# Antibody substitutions against a bacterial protein-L-isoaspartate O-methyltransferase

The target is a bacterial protein-L-isoaspartate O-methyltransferase: MRYSDEEIRKYFMQLDRSRFIDEQKELAVLDRPLPIGHGQTISQPSLVLTMTLKLELDSEDKVLEIGTGSGFQTALLSKFSHAVYTVERIRALHERARERLTDLGYRNIHFHYGDGHEGWEEHAPYDKIMVTAAAEEMPENLIKQLAPGGRMIIPVGSFFGQELKLIEKDDKGRISESTIEHVMFVKFKKDVE

The starting antibody Fv, numbered sequentially along each chain, is: VH: QVQLQQPGAELVKPGASVKLSCKASGYTSTRARMHWVKQRPGRGLEWIGRISMYKGITAYNEKFKSKATLTVDKPSSTAYMALSSLTSADSAVYYCAREITRGKKEEYYWGQGTTLTVSS VL: QAVVTQESALTTSPGETVTLTCRSSTGAVTTDNFANWVQEKPDHLFTGLIGGTSNRNPGVPARFSGSLIGDKAALTITGGQTEDEAIYFCALRFKDVWVFGGGTKLTVL

In silico complex, binder last:
Amino acid sequence: MRYSDEEIRKYFMQLDRSRFIDEQKELAVLDRPLPIGHGQTISQPSLVLTMTLKLELDSEDKVLEIGTGSGFQTALLSKFSHAVYTVERIRALHERARERLTDLGYRNIHFHYGDGHEGWEEHAPYDKIMVTAAAEEMPENLIKQLAPGGRMIIPVGSFFGQELKLIEKDDKGRISESTIEHVMFVKFKKDVE
Amino acid sequence: QVQLQQPGAELVKPGASVKLSCKASGYTSTRARMHWVKQRPGRGLEWIGRISMYKGITAYNEKFKSKATLTVDKPSSTAYMALSSLTSADSAVYYCAREITRGKKEEYYWGQGTTLTVSS
Amino acid sequence: QAVVTQESALTTSPGETVTLTCRSSTGAVTTDNFANWVQEKPDHLFTGLIGGTSNRNPGVPARFSGSLIGDKAALTITGGQTEDEAIYFCALRFKDVWVFGGGTKLTVL
């Protein structure tokens, strides 16, 4: 059944971002991205919430996340989904996020170390897809892995002109696209590290 | 147009089982759900449970977990509720209600109900 | 388990505005309860009116509106008509379980 925006906001306000970073924990309360190493960041809290609300999460949803990162966004998705499948290209971040999320008690998360452009075909299709790195072009493989009736949220564009896009697939597989806001995410890189 | 077809009446003996049907027609959605509701005279409405029409995922009112079993036949768009170990307390009108969710809007469409009579 | 409470009966007249309420025993009704309103007419004719607090089903007359008023869910009929004489049930969701109120008999004289 669909979750209300109020339920999601209530849990989000209780979610302690300092538990998802190892350094500069005192800055976790600020509404801005913070470094987590390897050229990556833990996302701005208000943007994490906006992206989550736009997915319109349901307790039956199977969710694909591209860019596990710190696991902060992953925790929010895990709370409001049946299962989360999360992909991280950077081994150190993948391992640390898996350890952290397991220790915090999240039990419905599946972790994959891999190239995010591939998605995670083995468990496709997904009801909801969230991408937390900016793609130069719309990734066709992720759209193919989106279930009918599904929603995907993804930043698209170059460093100076990224837009947060909402992609909807209808029950007949037809795609629609809309723009939510202007954003600045790290680049959606191919391959693993 | 969303339409739900239920049999009008069922007559069964105590201790038996029955399988009530609800056939959906009109527009379908991969996110459609079927709810089941019990109505007894003077006792109002009781929610029994729901089933997702596409995934078959169920949820039940705890009161009905040992009484009712929800299933779906996807090709015919038909939802079923099996009621077991019938007693006179199970005599009621049983409705199906189809939930269609579009974004943040839920729409509900009700069947005409099946009158179940449990009698010797 | 939560108890959902409605007025047992209300009387109105054609052209008048009437508001039916739906209260929860667990506290204030919010959008988390996804208030649902359904109309029952004779011979067990159920018509879904409102879902998700305020979302009118397609084909439901615009005189029916759903809202939150104070700590309650509300169904307002603006300019009631004689055919609106019916029993109105609310249902509130508590996580993944629905609970119905006892129904309000609306008489239109």
């Amino acid at each position: 059944m669909r979750y209300s925006d109020e339920e999601i906001r209530k849990y989000f306000m209780q979610l302690d971002r300092s538990r998802f970073i190892d350094e500069q924990k005192e800055l976790a309360v600020l509404d801005r991205p913070l470094p987590i190493g390897h050229g990556q960041t833990i996302s701005q809290p208000s943007l994490v919430l906006t992206m989550t609300l736009k997915l319109e999460l349901d307790s039956e949803d199977k969710v694909l996340e591209i860019g596990t990162g710190s696991g902060f966004q992953t925790a929010l998705l895990s709370k409001f989904s049946h299962a989360v499948y999360t992909v991280e290209r950077i081994r150190a971040l993948h391992e640390r996020a898996r350890e952290r999320l397991t220790d915090l008690g999240y039990r419905n998360i599946h972790f994959h170390y891999g190239d995010g452009h591939e998605g995670w075909e083995e468990h496709a299709p997904y009801d909801k897809i969230m991408v937390t790195a900016a793609a130069e072009e719309m990734p066709e493989n992720l759209i193919k892995q989106l279930a009918p009736g599904g929603r995907m949220i993804i930043p698209v564009g170059s460093f100076f002109g990224q837009e947060l896009k909402l992609i909807e697939k209808d029950d007949k597989g037809r795609i629609s696209e809309s723009t939510i806001e202007h954003v600045m995410f790290v680049k959606f890189k191919k391959d693993v590290e | 147009q969303v339409q739900l077809q239920q049999p009008g009446a069922e007559l069964v003996k105590p201790g038996a089982s029955v399988k009530l049907s609800c056939k959906a027609s009109g527009y379908t959605s991969t996110r459609a759900r079927m709810h089941w509701v019990k109505q007894r005279p003077g006792r109002g409405l009781e929610w029994i449970g729901r089933i997702s029409m596409y995934k078959g995922i169920t949820a039940y009112n705890e009161k009905f977990k040992s009484k009712a079993t929800l299933t779906v036949d996807k090709p015919s768009s038909t939802a079923y509720m099996a009621l077991s170990s019938l007693t006179s307390a199970d005599s009621a009108v049983y409705y199906c209600a189809r939930e269609i969710t579009r974004g943040k809007k839920e729409e509900y469409y009700w069947g005409q109900g099946t009158t179940l009579t449990v009698s010797s | 388990q939560a108890v959902v409470t409605q007025e047992s009966a209300l009387t109105t007249s054609p052209g008048e505005t009437v508001t039916l309420t739906c209260r929860s025993s667990t506290g204030a009704v919010t959008t988390d309860n996804f208030a649902n309103w359904v109309q029952e007419k004779p011979d067990h004719l159920f018509t879904g009116l409102i879902g998700g607090t305020s979302n009118r089903n397609p084909g439901v007359p615009a005189r029916f509106s759903g809202s939150l008023i104070g700590d309650k869910a509300a169904l307002t009929i603006t300019g009631g008509q004689t055919e609106d004489e019916a029993i109105y049930f609310c249902a509130l969701r508590f996580k993944d379980v629905w609970v119905f109120g006892g129904g309000t008999k609306l008489t239109v004289l």

All structures and binding effects described here are predicted by computation; none has been measured.

1. The first variant carries heavy-chain I57F in CDR-H2, where Ile57 rests against target Glu60. It is a better predicted binder than the starting design and becomes the current lead. Phe57 keeps that contact and also reaches target His82, while heavy-chain Arg31 gains a salt bridge to target Asp58. The broad ring probably covers more of these target loops than isoleucine can.

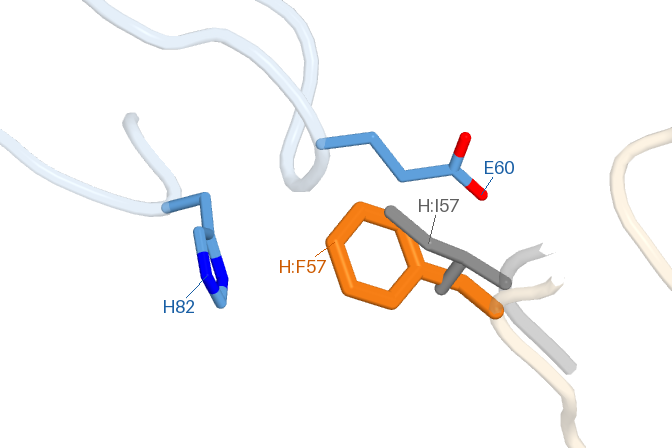
Heavy-chain I57F beside target Glu60 and His82, with the old side chain in gray, the new one in orange and target residues in blue. Throughout, dashed lines are the polar contacts of just the one model drawn; the text goes by what most predictions agree on, which may be fewer bonds.

2. Heavy-chain R50K is paired with light-chain F34L. In CDR-H2, Arg50 lies against target Met1 and forms a salt bridge with Glu60; in CDR-L1, Phe34 contacts target Arg2 and Ser4. Predicted affinity is much lower than the current lead's. Lys50 loses the salt bridge and only grazes Met1, and Leu34 hardly reaches Arg2. Keeping the charge or the hydrophobic character seems insufficient without the original size and shape, though either substitution could account for most of the loss.

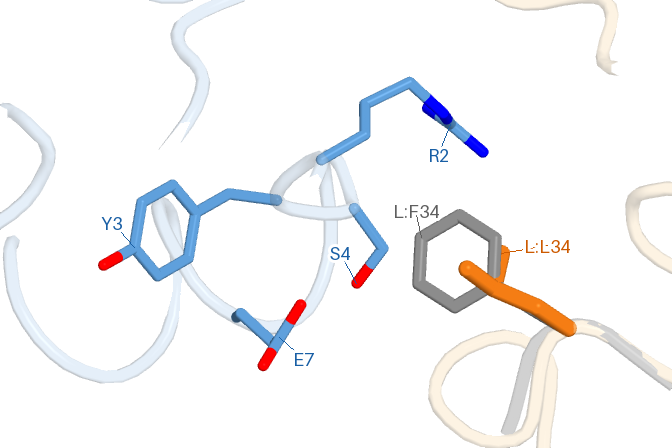
Light-chain F34L with target Arg2, Tyr3, Ser4 and Glu7.

3. This variant combines heavy-chain T28K and K104Y. Thr28 in CDR-H1 only brushes target Asp171. Lys104 in CDR-H3 lies along target Arg2 and Glu56, hydrogen-bonds to Arg2 through its backbone and forms a salt bridge with Asp5. Predicted binding is reduced. Lys28 remains peripheral, while Tyr104 keeps the backbone bond and the Glu56 contact but loses the packing against Arg2 and the salt bridge. Removing a positive charge beside acidic residues is the likelier cause.

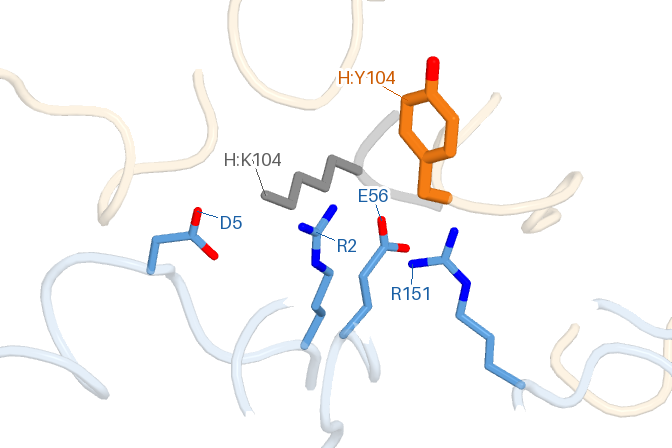
Heavy-chain K104Y with target Arg2, Asp5, Glu56 and Arg151.

4. Heavy-chain R50D comes with light-chain R93K. Arg50 contacts target Met1 and Glu60, and Arg93 in CDR-L3 sits against Met1 and hydrogen-bonds to the backbone of target Arg2. The variant is a poorer predicted binder. Asp50 makes no lasting contact, and Lys93 stays on Met1 without the hydrogen bond. Heavy-chain Arg31 also loses its salt bridges to target Asp58 and Asp61. A short acid is probably a poor match near Glu60, but the substitutions' effects cannot be separated.

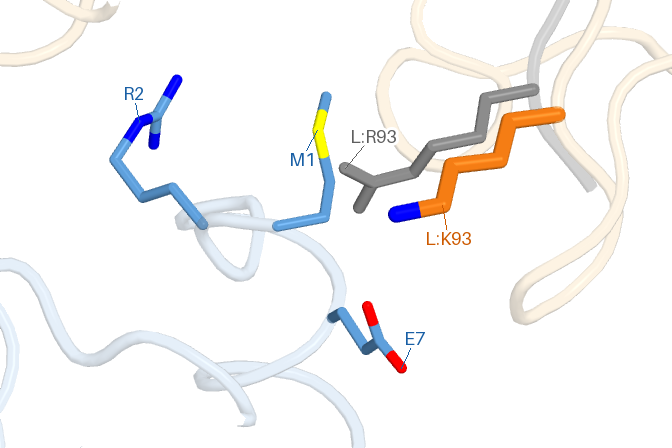
Light-chain R93K with target Met1, Arg2 and Glu7.

5. The heavy chain receives R31G and S52D. Arg31 in CDR-H1 forms salt bridges with target Asp58 and Asp61, despite lying near the positive Lys128, and Ser52 in CDR-H2 lightly touches target Glu60. Predicted affinity is far lower. The variant cannot be placed on the target with confidence, so its contacts are unknown. Removing a positive charge and adding a negative one plausibly both work against this acidic patch.

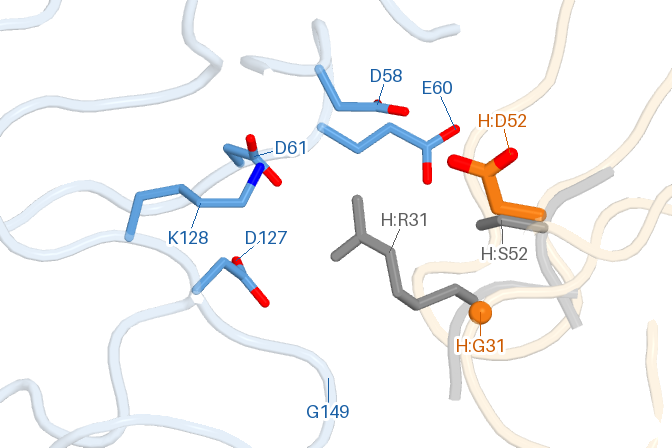
Heavy-chain R31G and S52D, laid onto the earlier design's pose, with target Asp58, Glu60, Asp61, Asp127, Lys128 and Gly149.

6. Heavy-chain R33Y is tested with light-chain W98F. Arg33 in CDR-H1 contacts target Met1 and forms salt bridges with Asp58 and Glu60, while Trp98 in CDR-L3 just reaches Met1. Predicted binding is essentially unchanged, and the current lead stays. Tyr33 hydrogen-bonds to Asp58 and the Met1 backbone and lies against Met1 and Glu60. Phe98 also settles against Met1. These gains may offset the lost salt bridges, which include that between heavy-chain Arg31 and target Asp58.

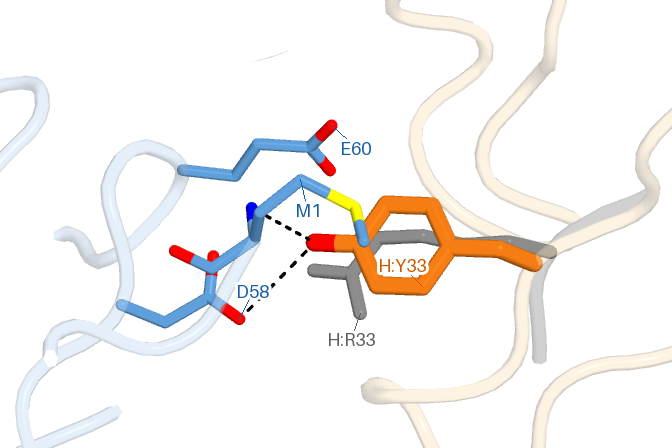
Heavy-chain R33Y with target Met1, Asp58 and Glu60.

7. Heavy-chain R31K is combined with the reversion F57I. Arg31 pairs with target Asp58 and Asp61, and Phe57 covers target Glu60 and His82. The result is a poorer predicted binder. Lys31 merely skims target Gly149, and Ile57 no longer reaches His82. Variant 1 suggests that the reversion explains at least part of the drop. Lysine may add to it, since it lacks the broad guanidinium group that lets arginine engage neighboring carboxylates.

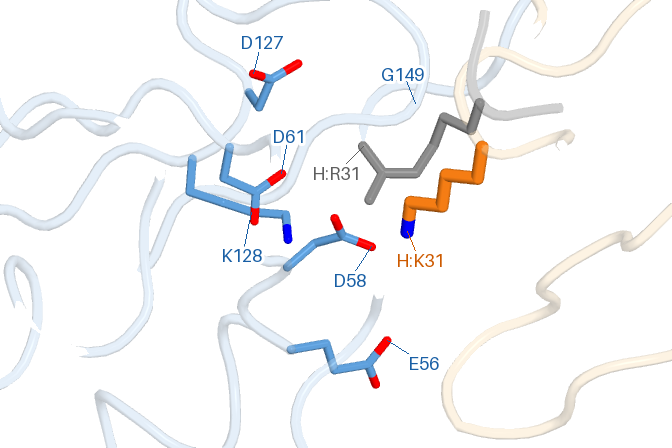
Heavy-chain R31K with target Glu56, Asp58, Asp61, Asp127, Lys128 and Gly149.

8. Light-chain R93Y alone replaces the arginine that contacts target Met1 and hydrogen-bonds to the Arg2 backbone. Predicted affinity is lower. Tyr93 still touches Met1 but, like lysine in variant 4, misses the hydrogen bond. Heavy-chain Arg33 and Arg50 also lose their packing against Met1, and light-chain Phe34 loses target Ser4. Arg93 therefore seems to help hold the target's N-terminus where other antibody residues can reach it.

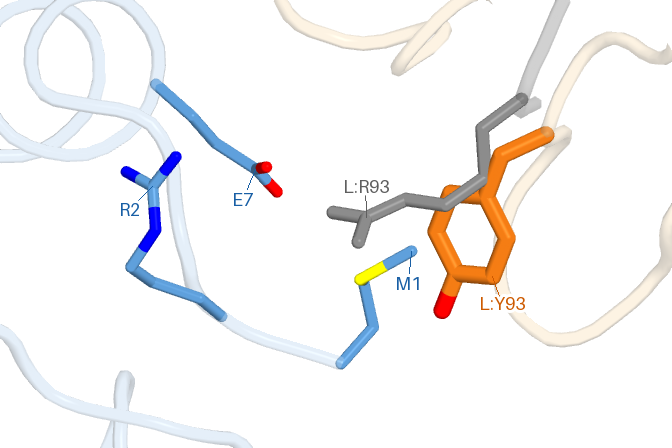
Light-chain R93Y with target Met1, Arg2 and Glu7.

9. Heavy-chain F57M and E99S alter the ring lying against target Glu60 and His82, and a CDR-H3 glutamate that grazes target Met1. Predicted binding is reduced. Met57 touches the same residues as phenylalanine, and Ser99 makes no stable contact. Elsewhere, heavy-chain Lys104 loses its salt bridge to target Asp5 and its packing against Arg2. Glu99 may help shape CDR-H3, or a flexible methionine may fit less well than a ring; the contacts do not settle which.

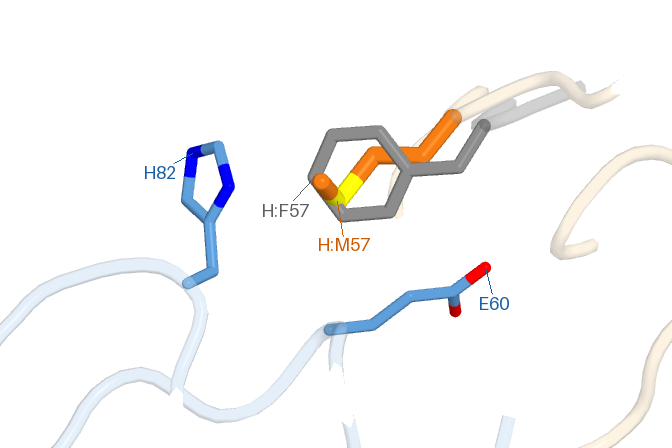
Heavy-chain F57M with target Glu60 and His82.

10. The light chain receives D32N and R93L. Asp32 in CDR-L1 hydrogen-bonds to target Ser4 and pairs with Lys10, but presses against the like-charged Glu7. Arg93 holds target Met1 and the Arg2 backbone. This variant is a poorer predicted binder. Asn32 keeps the Ser4 bond, gives up the salt bridge along with the repulsion, and bonds to the Glu7 backbone. Leu93 touches only Met1, against which heavy-chain Arg33 and Arg50 again stop packing. The resemblance to variant 8 points toward R93L as the main cost.

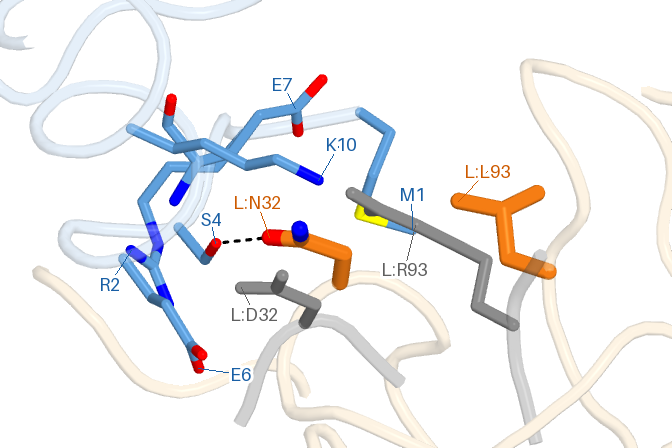
Light-chain D32N and R93L with target Met1, Arg2, Ser4, Glu6, Glu7 and Lys10.

11. Heavy-chain T30F is paired with heavy-chain G103N. In the current lead, Thr30 in CDR-H1 makes only glancing contact with target Pro148 and Asp171, as does Gly103 in CDR-H3 with target Arg2 and Glu56. Predicted binding is improved, and this variant becomes the current lead. Phe30 lies against Pro148 and Asp171, and its backbone hydrogen-bonds to Asp171. Asn103 bonds to target Arg151, and the heavy-chain Lys104 backbone gains a bond to target Glu56. Aromatic rings often sit well on proline, but either larger side chain could be responsible.

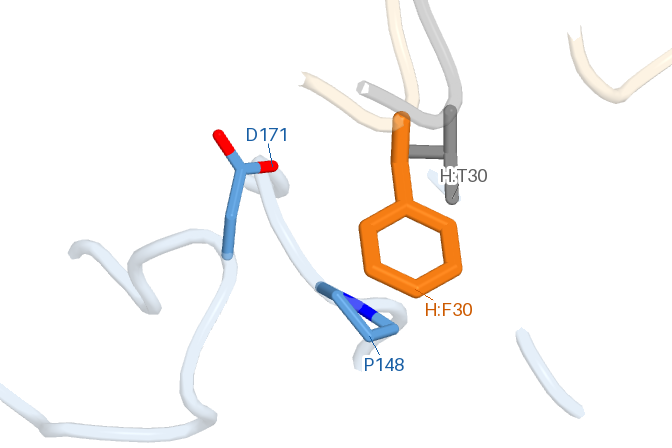
Heavy-chain T30F with target Pro148 and Asp171.

12. Heavy-chain F30Y comes with light-chain D32E. Phe30 contacts target Pro148 and Asp171, while Asp32 bonds to target Ser4 and Lys10 close to the acidic Glu6 and Glu7. Predicted affinity is about the same, so neither substitution is kept. Tyr30 retains the Pro148 contact and the backbone bond to Asp171. Glu32 loses Ser4 and adds contact with Glu6, keeping both the salt bridge and the repulsion. With ring and charge preserved, the overall balance probably changes little.

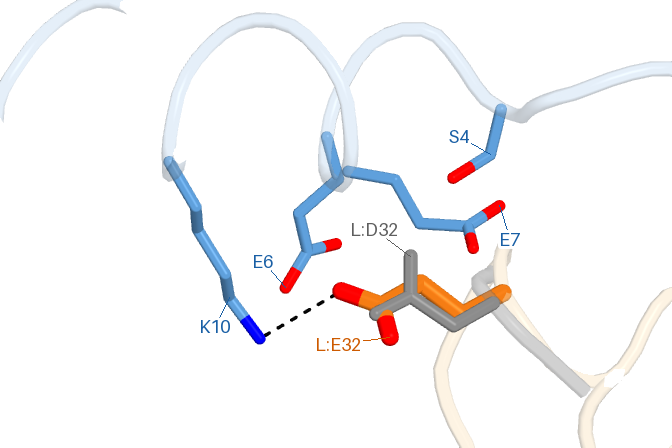
Light-chain D32E with target Ser4, Glu6, Glu7 and Lys10.

13. Heavy-chain A32G removes a methyl group from a CDR-H1 residue that has no persistent target contact. Predicted binding is effectively unchanged, and the current lead stands. Gly32 makes no contact either. Nearby, heavy-chain Tyr27 loses a hydrogen bond to target Asp171, and Arg31 exchanges its salt bridges to target Asp58 and Asp61 for a bond to the Pro148 backbone. The loop apparently tolerates some rearrangement, so those particular bridges may be dispensable.

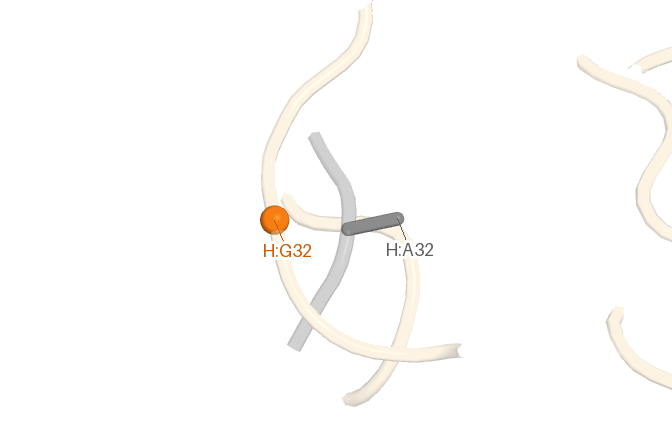
Heavy-chain A32G, with no target residue close enough to be drawn.

14. Heavy-chain N103R is combined with light-chain D32V. Asn103 hydrogen-bonds to target Arg151, and Asp32 bonds to target Ser4 and Lys10 while facing Glu6 and Glu7. Predicted affinity is higher, making this the current lead. Arg103 trades the Arg151 bond for a salt bridge with Glu168, on a target strand. Val32 gives up its polar bonds and nestles against Glu6 and Glu7 in the target helix, while light-chain Thr30 gains a hydrogen bond to Glu6. Both substitutions make the antibody more positive near target acids, which probably helps, though their shares are unknown.

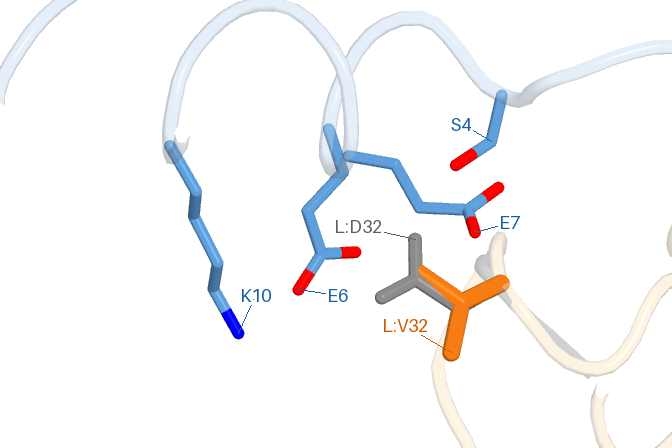
Light-chain D32V with target Ser4, Glu6, Glu7 and Lys10.

15. This variant carries heavy-chain R33Y and K104H. Arg33 contacts target Met1 and pairs with Asp58 and Glu60; Lys104 runs along target Arg2 and Glu56 and pairs with Asp5. Predicted binding is reduced. Tyr33 repeats its contacts from variant 6, and His104 hydrogen-bonds to Arg2 and Glu56 but loses Asp5. Heavy-chain Arg31 also shifts away from target Asp58 and Asp61. Since R33Y was tolerated alongside light-chain W98F, losing the charge of Lys104 is the likelier cause, as in variant 3.

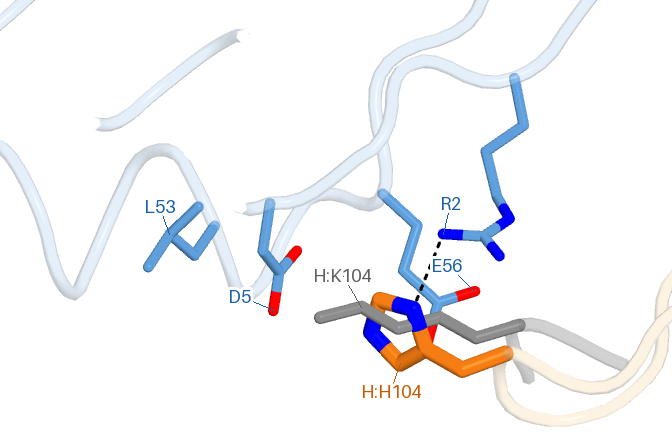
Heavy-chain K104H with target Arg2, Asp5, Leu53 and Glu56.

Variant 14 is the best overall, carrying heavy-chain T30F, I57F and G103R and light-chain D32V. It has a confidently modelled interface and is a far better predicted binder than the starting design.

Its sequence is: VH: QVQLQQPGAELVKPGASVKLSCKASGYTSFRARMHWVKQRPGRGLEWIGRISMYKGFTAYNEKFKSKATLTVDKPSSTAYMALSSLTSADSAVYYCAREITRRKKEEYYWGQGTTLTVSS VL: QAVVTQESALTTSPGETVTLTCRSSTGAVTTVNFANWVQEKPDHLFTGLIGGTSNRNPGVPARFSGSLIGDKAALTITGGQTEDEAIYFCALRFKDVWVFGGGTKLTVL

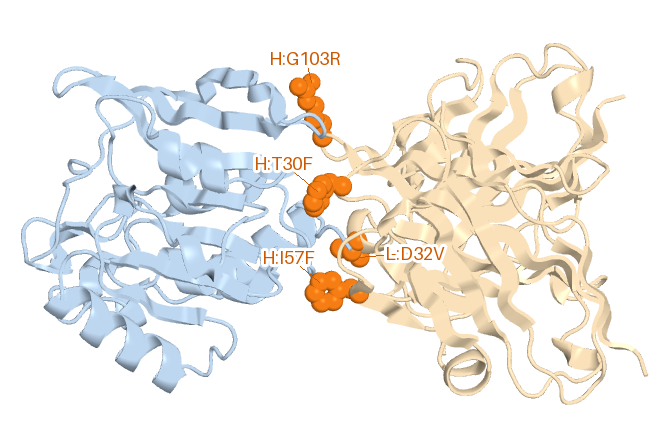
The final complex, with the target in pale blue, the antibody in pale orange and side chains that differ from the start as orange spheres.

The predictions favor long, positive side chains facing this largely acidic surface. In the heavy chain, these are Arg31 and Lys55 near target Asp127, Arg33 and Arg50 at Glu60, Arg103 at Glu168 and Lys104 at Asp5. The target's N-terminal Met1 and Arg2 are best served by light-chain Arg93 and Phe34, with heavy-chain Glu106 pairing with Arg2. Aromatic rings are favored at heavy-chain 57, against target Glu60 and His82, and at heavy-chain 30, against target Pro148. A neutral valine appears to suit light-chain 32, beside target Glu6 and Glu7.

The predictions argue against replacing light-chain Arg93 and, less directly, against swapping heavy-chain Arg31 or Arg50 for lysine, removing the charge at heavy-chain 104, or placing acids near target Glu60. Only heavy-chain I57F and A32G and light-chain R93Y were tried alone, so preferences at the other substituted positions are inferred from pairs.